Fitting a small helical binder to a nucleotidyltransferase domain

How can a small protein hold a surface that is oily in some places and polar in others? This site, on a nucleotidyltransferase domain-containing protein from Chloroflexota, mixes aromatic and aliphatic side chains with charged groups and exposed backbone. A binder must cover the greasy parts while supplying partners for any polar atoms it buries.

The target sequence is: MRGRRVENAPEGNRLLERQTLLEQELRRVVEALRGSGTQLIVLFGSAARGEIAPWSDLDIIVVLDSELSFIKRLGWLYERIQPRVGLDLLAYTPQEFEAIRQRPFIRQAMEEGKVLYEARSNP

The starting binder, 67 residues long, is: SEEEELIKEFMALAKEAAKLIKIDPSLEPLKNTISRVVMIEDDPEIIKEAIEFMKSLIEELKKKAKQ

A model of the two together, with the target as the first chain:
């Protein structure tokens, strides 16, 4: 008698579909933010660790130029991105990022993170 | 402390927003990110701004519920 494998076939396909959806969304996010004074986009959290489930969300840190306050900047970014999957976004100016770089949460996120975009400093 | 009271106020608003978010689920990603910000940032001015955002979000959701 085969063991109970009730979740294998349909769950395997749904995980592959989720991974594809998340990869497509990451490309959309990079394209939406590229070139608007954006210096760095980093994926962190479960997706960066390869821990994808059918309900997995994206965790992203963005470093970009902005005149908006911290909360209003997030609102502006969500309007620009119009995310289609769960997206948790932290957005810092370069100055703010340097000030918070050593905090344990940020260090861990950057340590596990995958750089999705980094602006070149080549004039 | 001021920070603890601000976080308490925010969490109450976040619970209310969570009950209403089904009215416009497109606002859920921003709502969730702002909740994470309050968990990470200890700057009272950022937490105060998050409180004001959440109040506005709740009012928007209540307005949509009446349409």

All structures and binding effects here are computed, and none has been measured. Each candidate is built on and compared with the baseline, the best design so far. The binder meets the target mainly through its second and third helices. Below, residues numbered up to 53 belong to the binder, and higher numbers to the target.

What does Asn32→Gln + Val37→Ile + Glu49→Lys do?

Prediction: Predicted affinity falls sharply, and the model finds no reliable binding position. In the baseline, Asn32 grazes target Asp88, Val37 rests on Phe70, and Glu49 hydrogen-bonds to Ser69. Reversing the charge at 49 may spoil that bond, but the three substitutions cannot be separated.

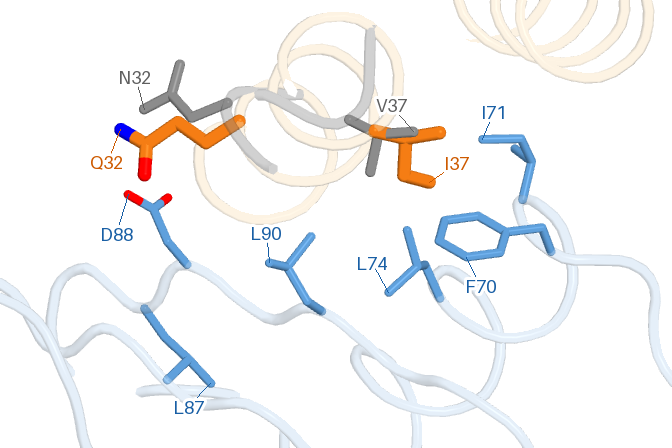
Val37→Ile and Asn32→Gln overlaid on the earlier pose near Phe70 and Asp88, with old side chains gray, new ones orange and target residues blue. These views use one predicted model apiece and draw its polar contacts as dashes; the text counts only contacts that most of the models share.

How does Val37→Ile + Glu41→Ala + Glu49→Asn fare?

Prediction: This is a much poorer predicted binder, with uncertain placement. Alanine cannot reproduce Glu41's salt bridge to target Arg103 or its hydrogen bond to Tyr92, and asparagine removes the charge beside Ser69. Either loss could contribute.

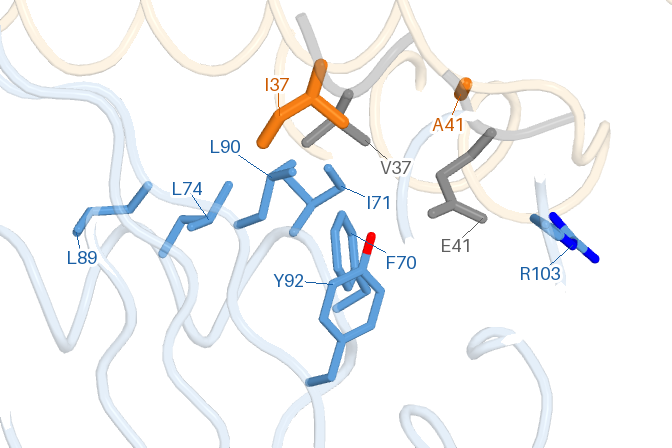
Val37→Ile and Glu41→Ala beside target Phe70, Tyr92 and Arg103.

What follows from Pro29→Tyr + Glu49→Asp?

Prediction: Predicted affinity rises, and this candidate becomes the baseline. Tyr29 keeps proline's contacts with target Tyr78 and Pro83 and extends over Val85 and Gly86. The shorter Asp49 still bonds to Ser69 and touches Ile71. Binder Ser26 gains contacts with Tyr78, Gln82 and Pro83, while Thr33 lets go of Leu89 and Arg36 of Asp59. Broader coverage by the ring is a plausible cause, though neither substitution is tested alone.

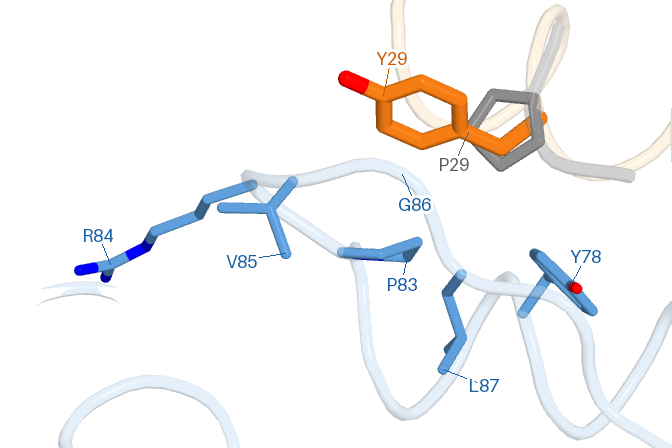
Pro29→Tyr with target Tyr78, Pro83, Val85 and Gly86.

What about Arg36→Ser + Asp49→Gly + Phe53→Tyr?

Prediction: The combination is predicted to be very harmful. Ser36 loses the salt bridge to target Asp88, and Gly49 loses the hydrogen bond to Ser69. Tyr53 stays on Ile71 but trades Gly75 for Lys72. Binder Ser26 also disengages, and gains at Thr33, Glu41 and Ile46 apparently cannot compensate.

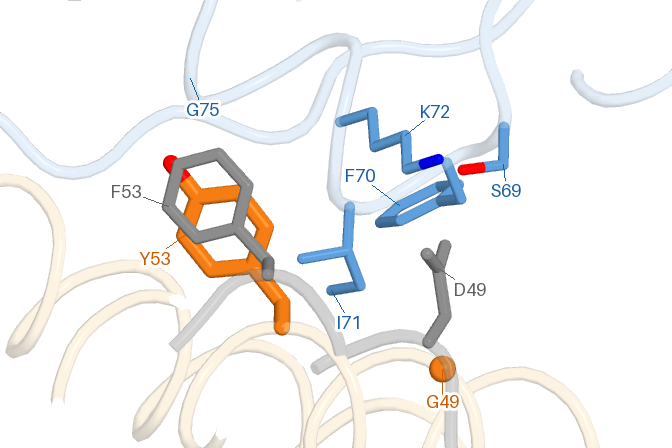
Phe53→Tyr and Asp49→Gly near target Ser69, Ile71, Lys72 and Gly75.

What happens with Thr33→Phe alone?

Prediction: Predicted affinity decreases steeply, leaving no trustworthy pose. Thr33 hydrogen-bonds to target Tyr78 and the backbone of Leu87. Phenylalanine has no hydroxyl to offer, and its ring probably crowds this central position.

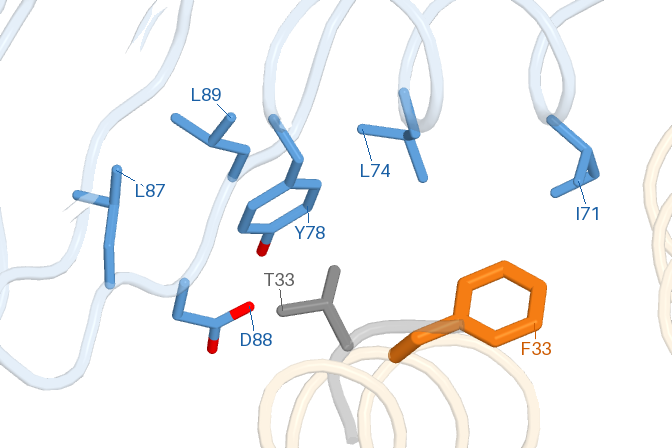
Thr33→Phe among target Leu74, Tyr78, Leu87 and Asp88.

How does the binder respond to Leu30→Phe + Ala50→Val?

Prediction: The pair is predicted to impair binding severely. Leu30 lies against target Leu74, Gly75 and Tyr78, and Ala50 against Ile71. The candidate adopts a different pose in which neither replacement keeps a lasting contact, suggesting that at least one is too bulky.

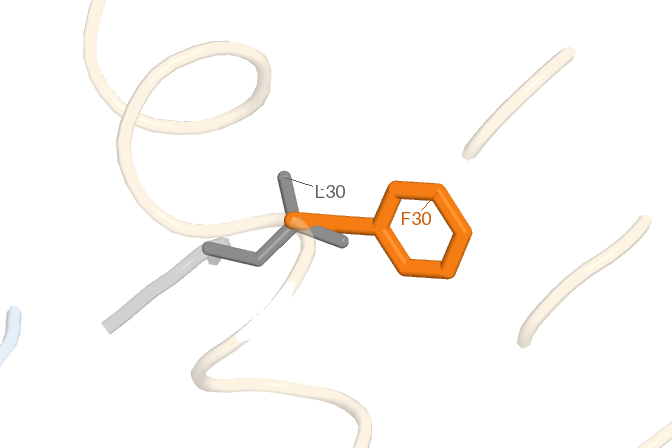
Leu30→Phe with the two binders superimposed and no target residue near enough to draw.

What is the effect of Tyr29→Gln?

Prediction: Predicted affinity falls a long way. Glutamine adds hydrogen bonds to the backbone of target Val85 and Leu87, but no longer packs against Val85. Binder Ser26 slips off Gln82 and Pro83, and Phe53 off Gly75. Tyrosine's fit seems to be worth more than the extra bonds.

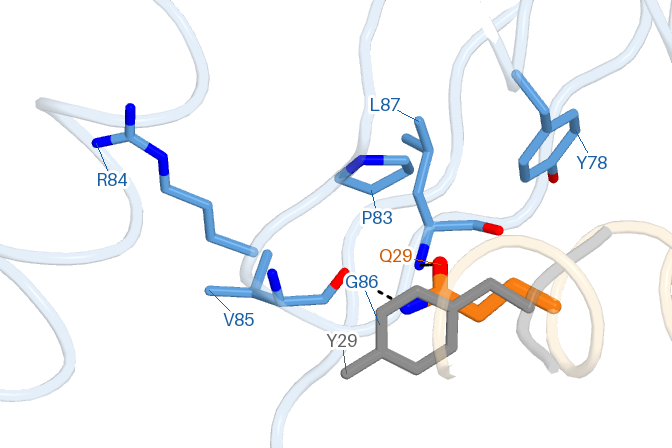
Tyr29→Gln beside target Tyr78, Pro83, Val85 and Leu87.

And Tyr29→Val + Ala50→Glu?

Prediction: This is a far poorer predicted binder, which the model cannot dock with assurance. Valine is probably too short to span target Tyr78 through Gly86, while glutamate brings bulk and charge to alanine's place against oily Ile71. Either could be responsible.

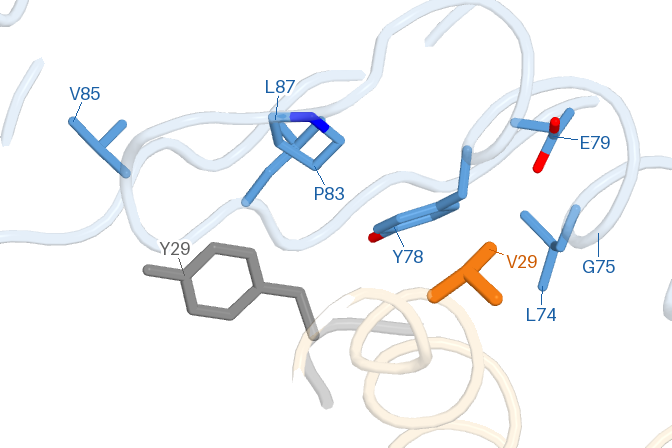
Tyr29→Val overlaid on the earlier pose near target Tyr78, Pro83 and Val85.

What does Arg36→Phe bring?

Prediction: It is predicted to be harmful. The ring finds hydrophobic partners in target Leu90 and Phe105, but the salt bridge to Asp88 disappears, and binder Ser26 leaves Pro83. The new packing apparently does not repay the lost charge pair.

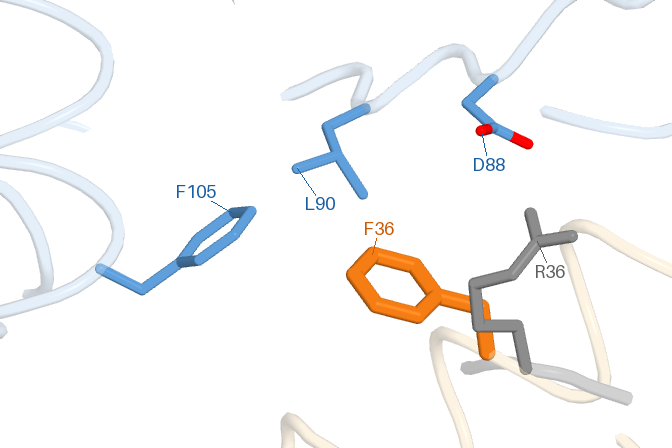
Arg36→Phe with target Asp88, Leu90 and Phe105.

How does Ile46→Tyr + Ala50→Tyr compare?

Prediction: Predicted affinity decreases greatly, and the binding position becomes doubtful. Both original residues touch target Ile71. Two large rings may leave too little room for that side chain to nestle against the binder's third helix.

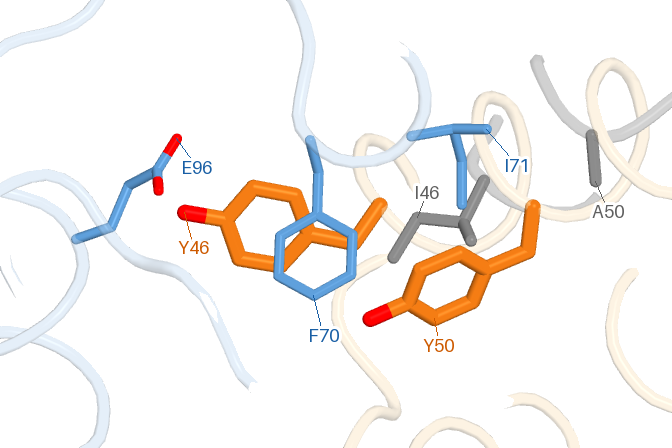
Ile46→Tyr and Ala50→Tyr near target Phe70 and Ile71.

What comes of Lys22→Gly?

Prediction: The substitution is predicted to be helpful, and it joins the baseline. Neither residue at this loop position touches the target consistently, so contacts do not explain the gain. Glycine might ease the turn leading into the second helix.

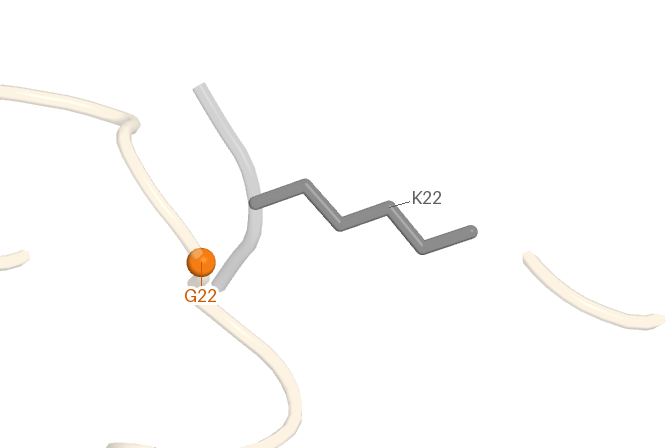
Lys22→Gly, with no target residue near enough to draw.

What do Tyr29→Met + Phe53→Trp do together?

Prediction: They are predicted to impair binding heavily. Met29 retains target Tyr78, Pro83 and Gly86 but misses Val85, as glutamine does. Trp53 keeps Ile71 but loses Gly75. Binder Glu41 reaches Tyr92 and Ile46 reaches Phe70, yet the original rings appear to fit better.

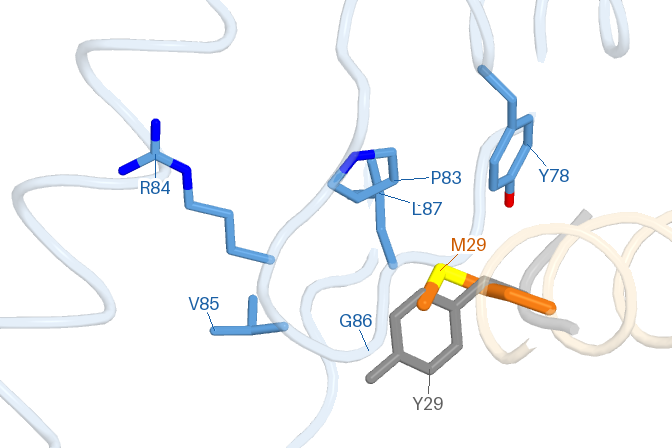
Tyr29→Met beside target Tyr78, Pro83, Val85 and Gly86.

Where does Tyr29→Phe + Leu30→Phe + Arg36→Glu lead?

Prediction: Predicted affinity falls drastically, with no dependable pose. Glu36 would face target Asp88 with a like charge, and Phe30 may crowd Leu74 and Gly75. With those changes present, the value of Tyr29's hydroxyl cannot be judged.

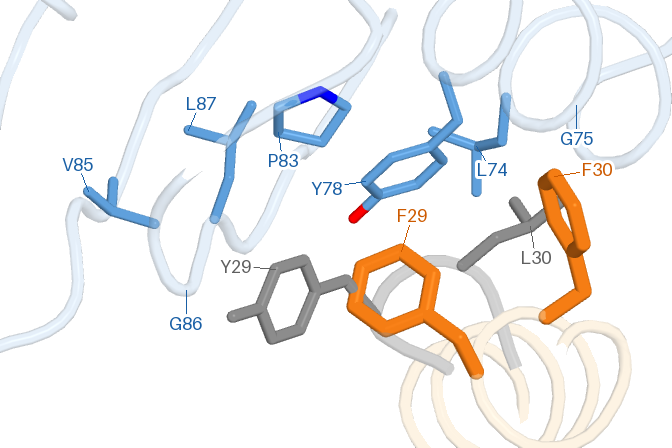
Tyr29→Phe and Leu30→Phe near target Leu74, Gly75, Tyr78 and Pro83.

How does Thr33→Phe behave now that the baseline carries Gly22?

Prediction: It is again predicted to be very harmful, and its placement is unresolved. In this baseline, Thr33 hydrogen-bonds to target Tyr78 and Asp88. The repeated result supports the idea that this spot needs a small polar side chain.

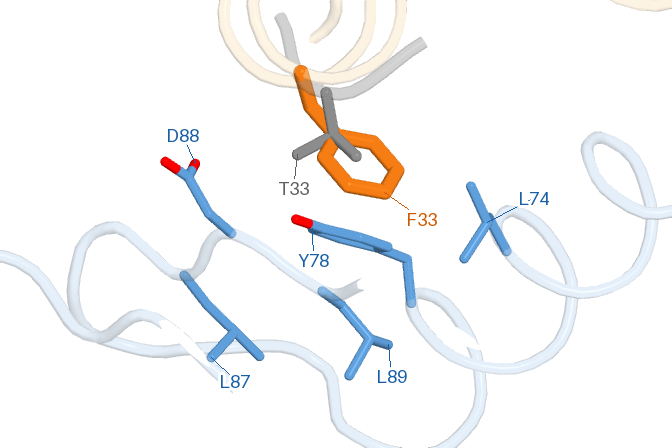
Thr33→Phe beside target Tyr78, Leu87 and Asp88.

What is the result of Ala50→Gly + Phe53→Asn?

Prediction: This is a much poorer predicted binder, lacking a convincing pose. Both substitutions strip hydrophobic surface from around target Ile71, and asparagine is unlikely to cover Gly75 as the ring does. Glycine may also loosen the binder's helix.

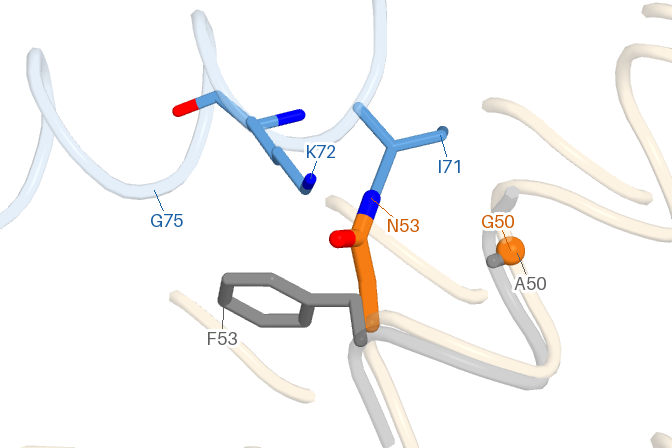
Phe53→Asn and Ala50→Gly overlaid on the earlier pose near target Ile71 and Gly75.

What about Ser26→Trp + Tyr29→Trp + Ala50→Asn?

Prediction: Predicted affinity decreases sharply, and no arrangement of the complex is credible. Ser26 touches target Gln82 and Tyr29 covers the adjoining loop, where two tryptophans may be too much. Asn50 also puts a polar group beside Ile71, so the cause remains open.

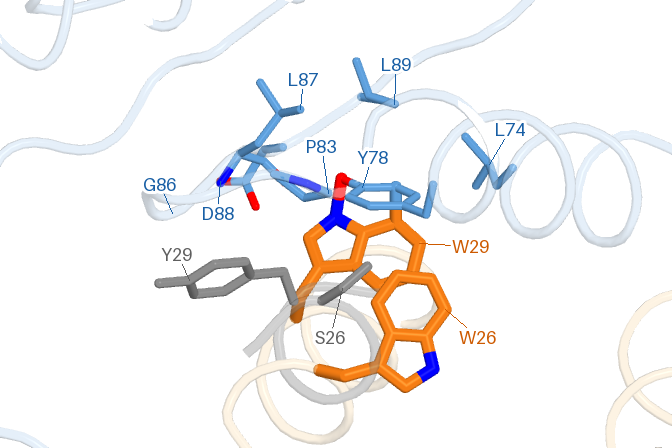
Tyr29→Trp and Ser26→Trp near target Tyr78, Pro83 and Gly86.

What does Asp49→Arg do by itself?

Prediction: It is predicted to impair binding greatly, leaving the pose in doubt. Asp49 hydrogen-bonds to target Ser69 and the backbone of Ile71. A carboxylate suits the exposed amide groups at the start of a helix, whereas long, positive arginine cannot accept their bonds and may be repelled by Lys72.

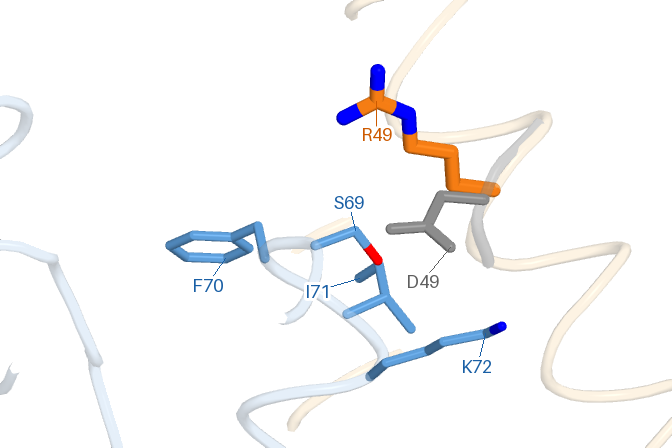
Asp49→Arg beside target Ser69, Phe70, Ile71 and Lys72.

How does Ile34→Leu fare?

Prediction: Predicted affinity falls. Leucine keeps target Ile71 and adds Leu74, but binder Asp49 loses its bond to the Ile71 backbone. The different branching may shift the neighboring helices enough to trade a useful hydrogen bond for less useful packing.

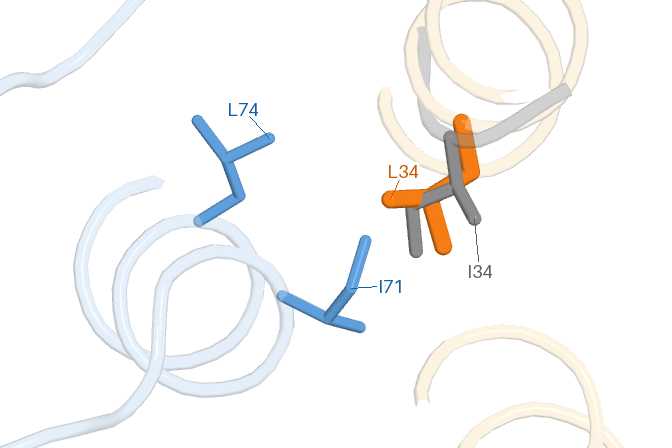
Ile34→Leu with target Ile71 and Leu74.

What happens with Ser26→Thr + Glu28→Ile + Val37→Ile?

Prediction: Predicted affinity increases, making this the new baseline. Thr26 lies on target Tyr78 and Pro83, where serine touched Gln82. Ile37 keeps Phe70 and also reaches Leu90. Position 28 has no stable target contact before or after. The added methyl groups at 26 and 37 may fill small gaps, although no substitution can be credited alone. Ile37's presence here suggests that its companions caused the losses in the first two candidates.

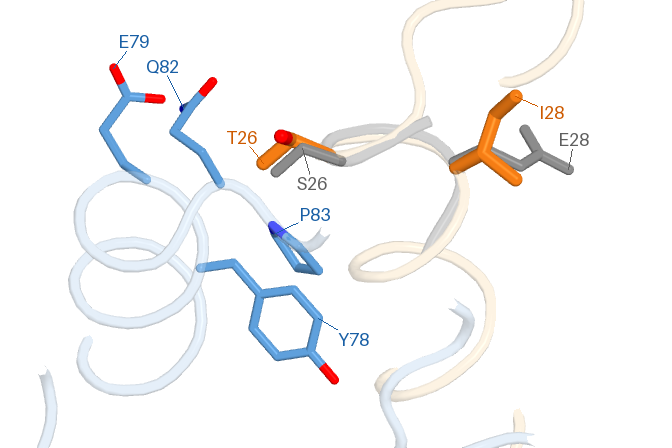
Ser26→Thr and Glu28→Ile near target Tyr78, Gln82 and Pro83.

This candidate is the best overall, a far better predicted binder than the start, with a confidently modelled interface. It carries Lys22→Gly + Ser26→Thr + Glu28→Ile + Pro29→Tyr + Val37→Ile + Glu49→Asp.

Its sequence is: SEEEELIKEFMALAKEAAKLIGIDPTLIYLKNTISRIVMIEDDPEIIKDAIEFMKSLIEELKKKAKQ

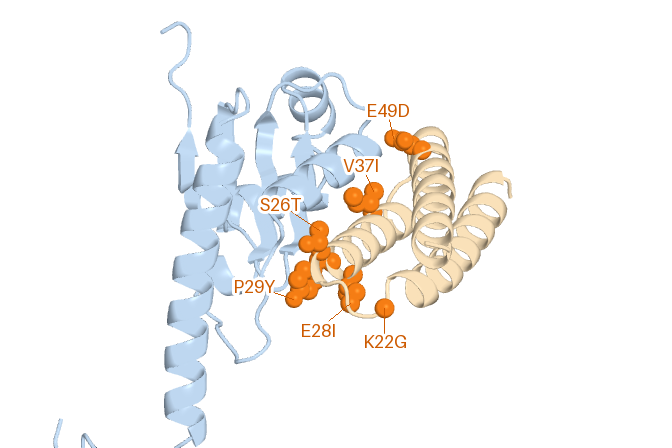
The final complex, with the target pale blue, the binder pale orange and side chains that differ from the start as orange spheres.

What, then, does this target want? The predictions favor closely fitted hydrophobic packing around two of its residues, Tyr78 and Ile71. Binder Thr26, Tyr29 and Leu30 gather around Tyr78, with the tyrosine ring extending across Pro83, Val85 and Gly86. Ile34, Ile46, a small Ala50 and an aromatic Phe53 surround Ile71, while Ile37 bridges Phe70 and Leu90.

They also favor three polar anchors: a small hydroxyl side chain at 33 for target Tyr78, Asp88 and the Leu87 backbone, a positive arginine at 36 for Asp88, and a short acid at 49 for Ser69 and the Phe70 and Ile71 backbone. Away from the interface, glycine is favored over lysine at 22.

Single substitutions argue against phenylalanine at 33 or 36, arginine at 49, glutamine at 29 and leucine at 34. Extra bulk at 30, 46 or 50 and replacements for Phe53 also look unfavorable, though these appear only in combinations. A new contact does not guarantee better predicted binding, especially when it costs an existing anchor.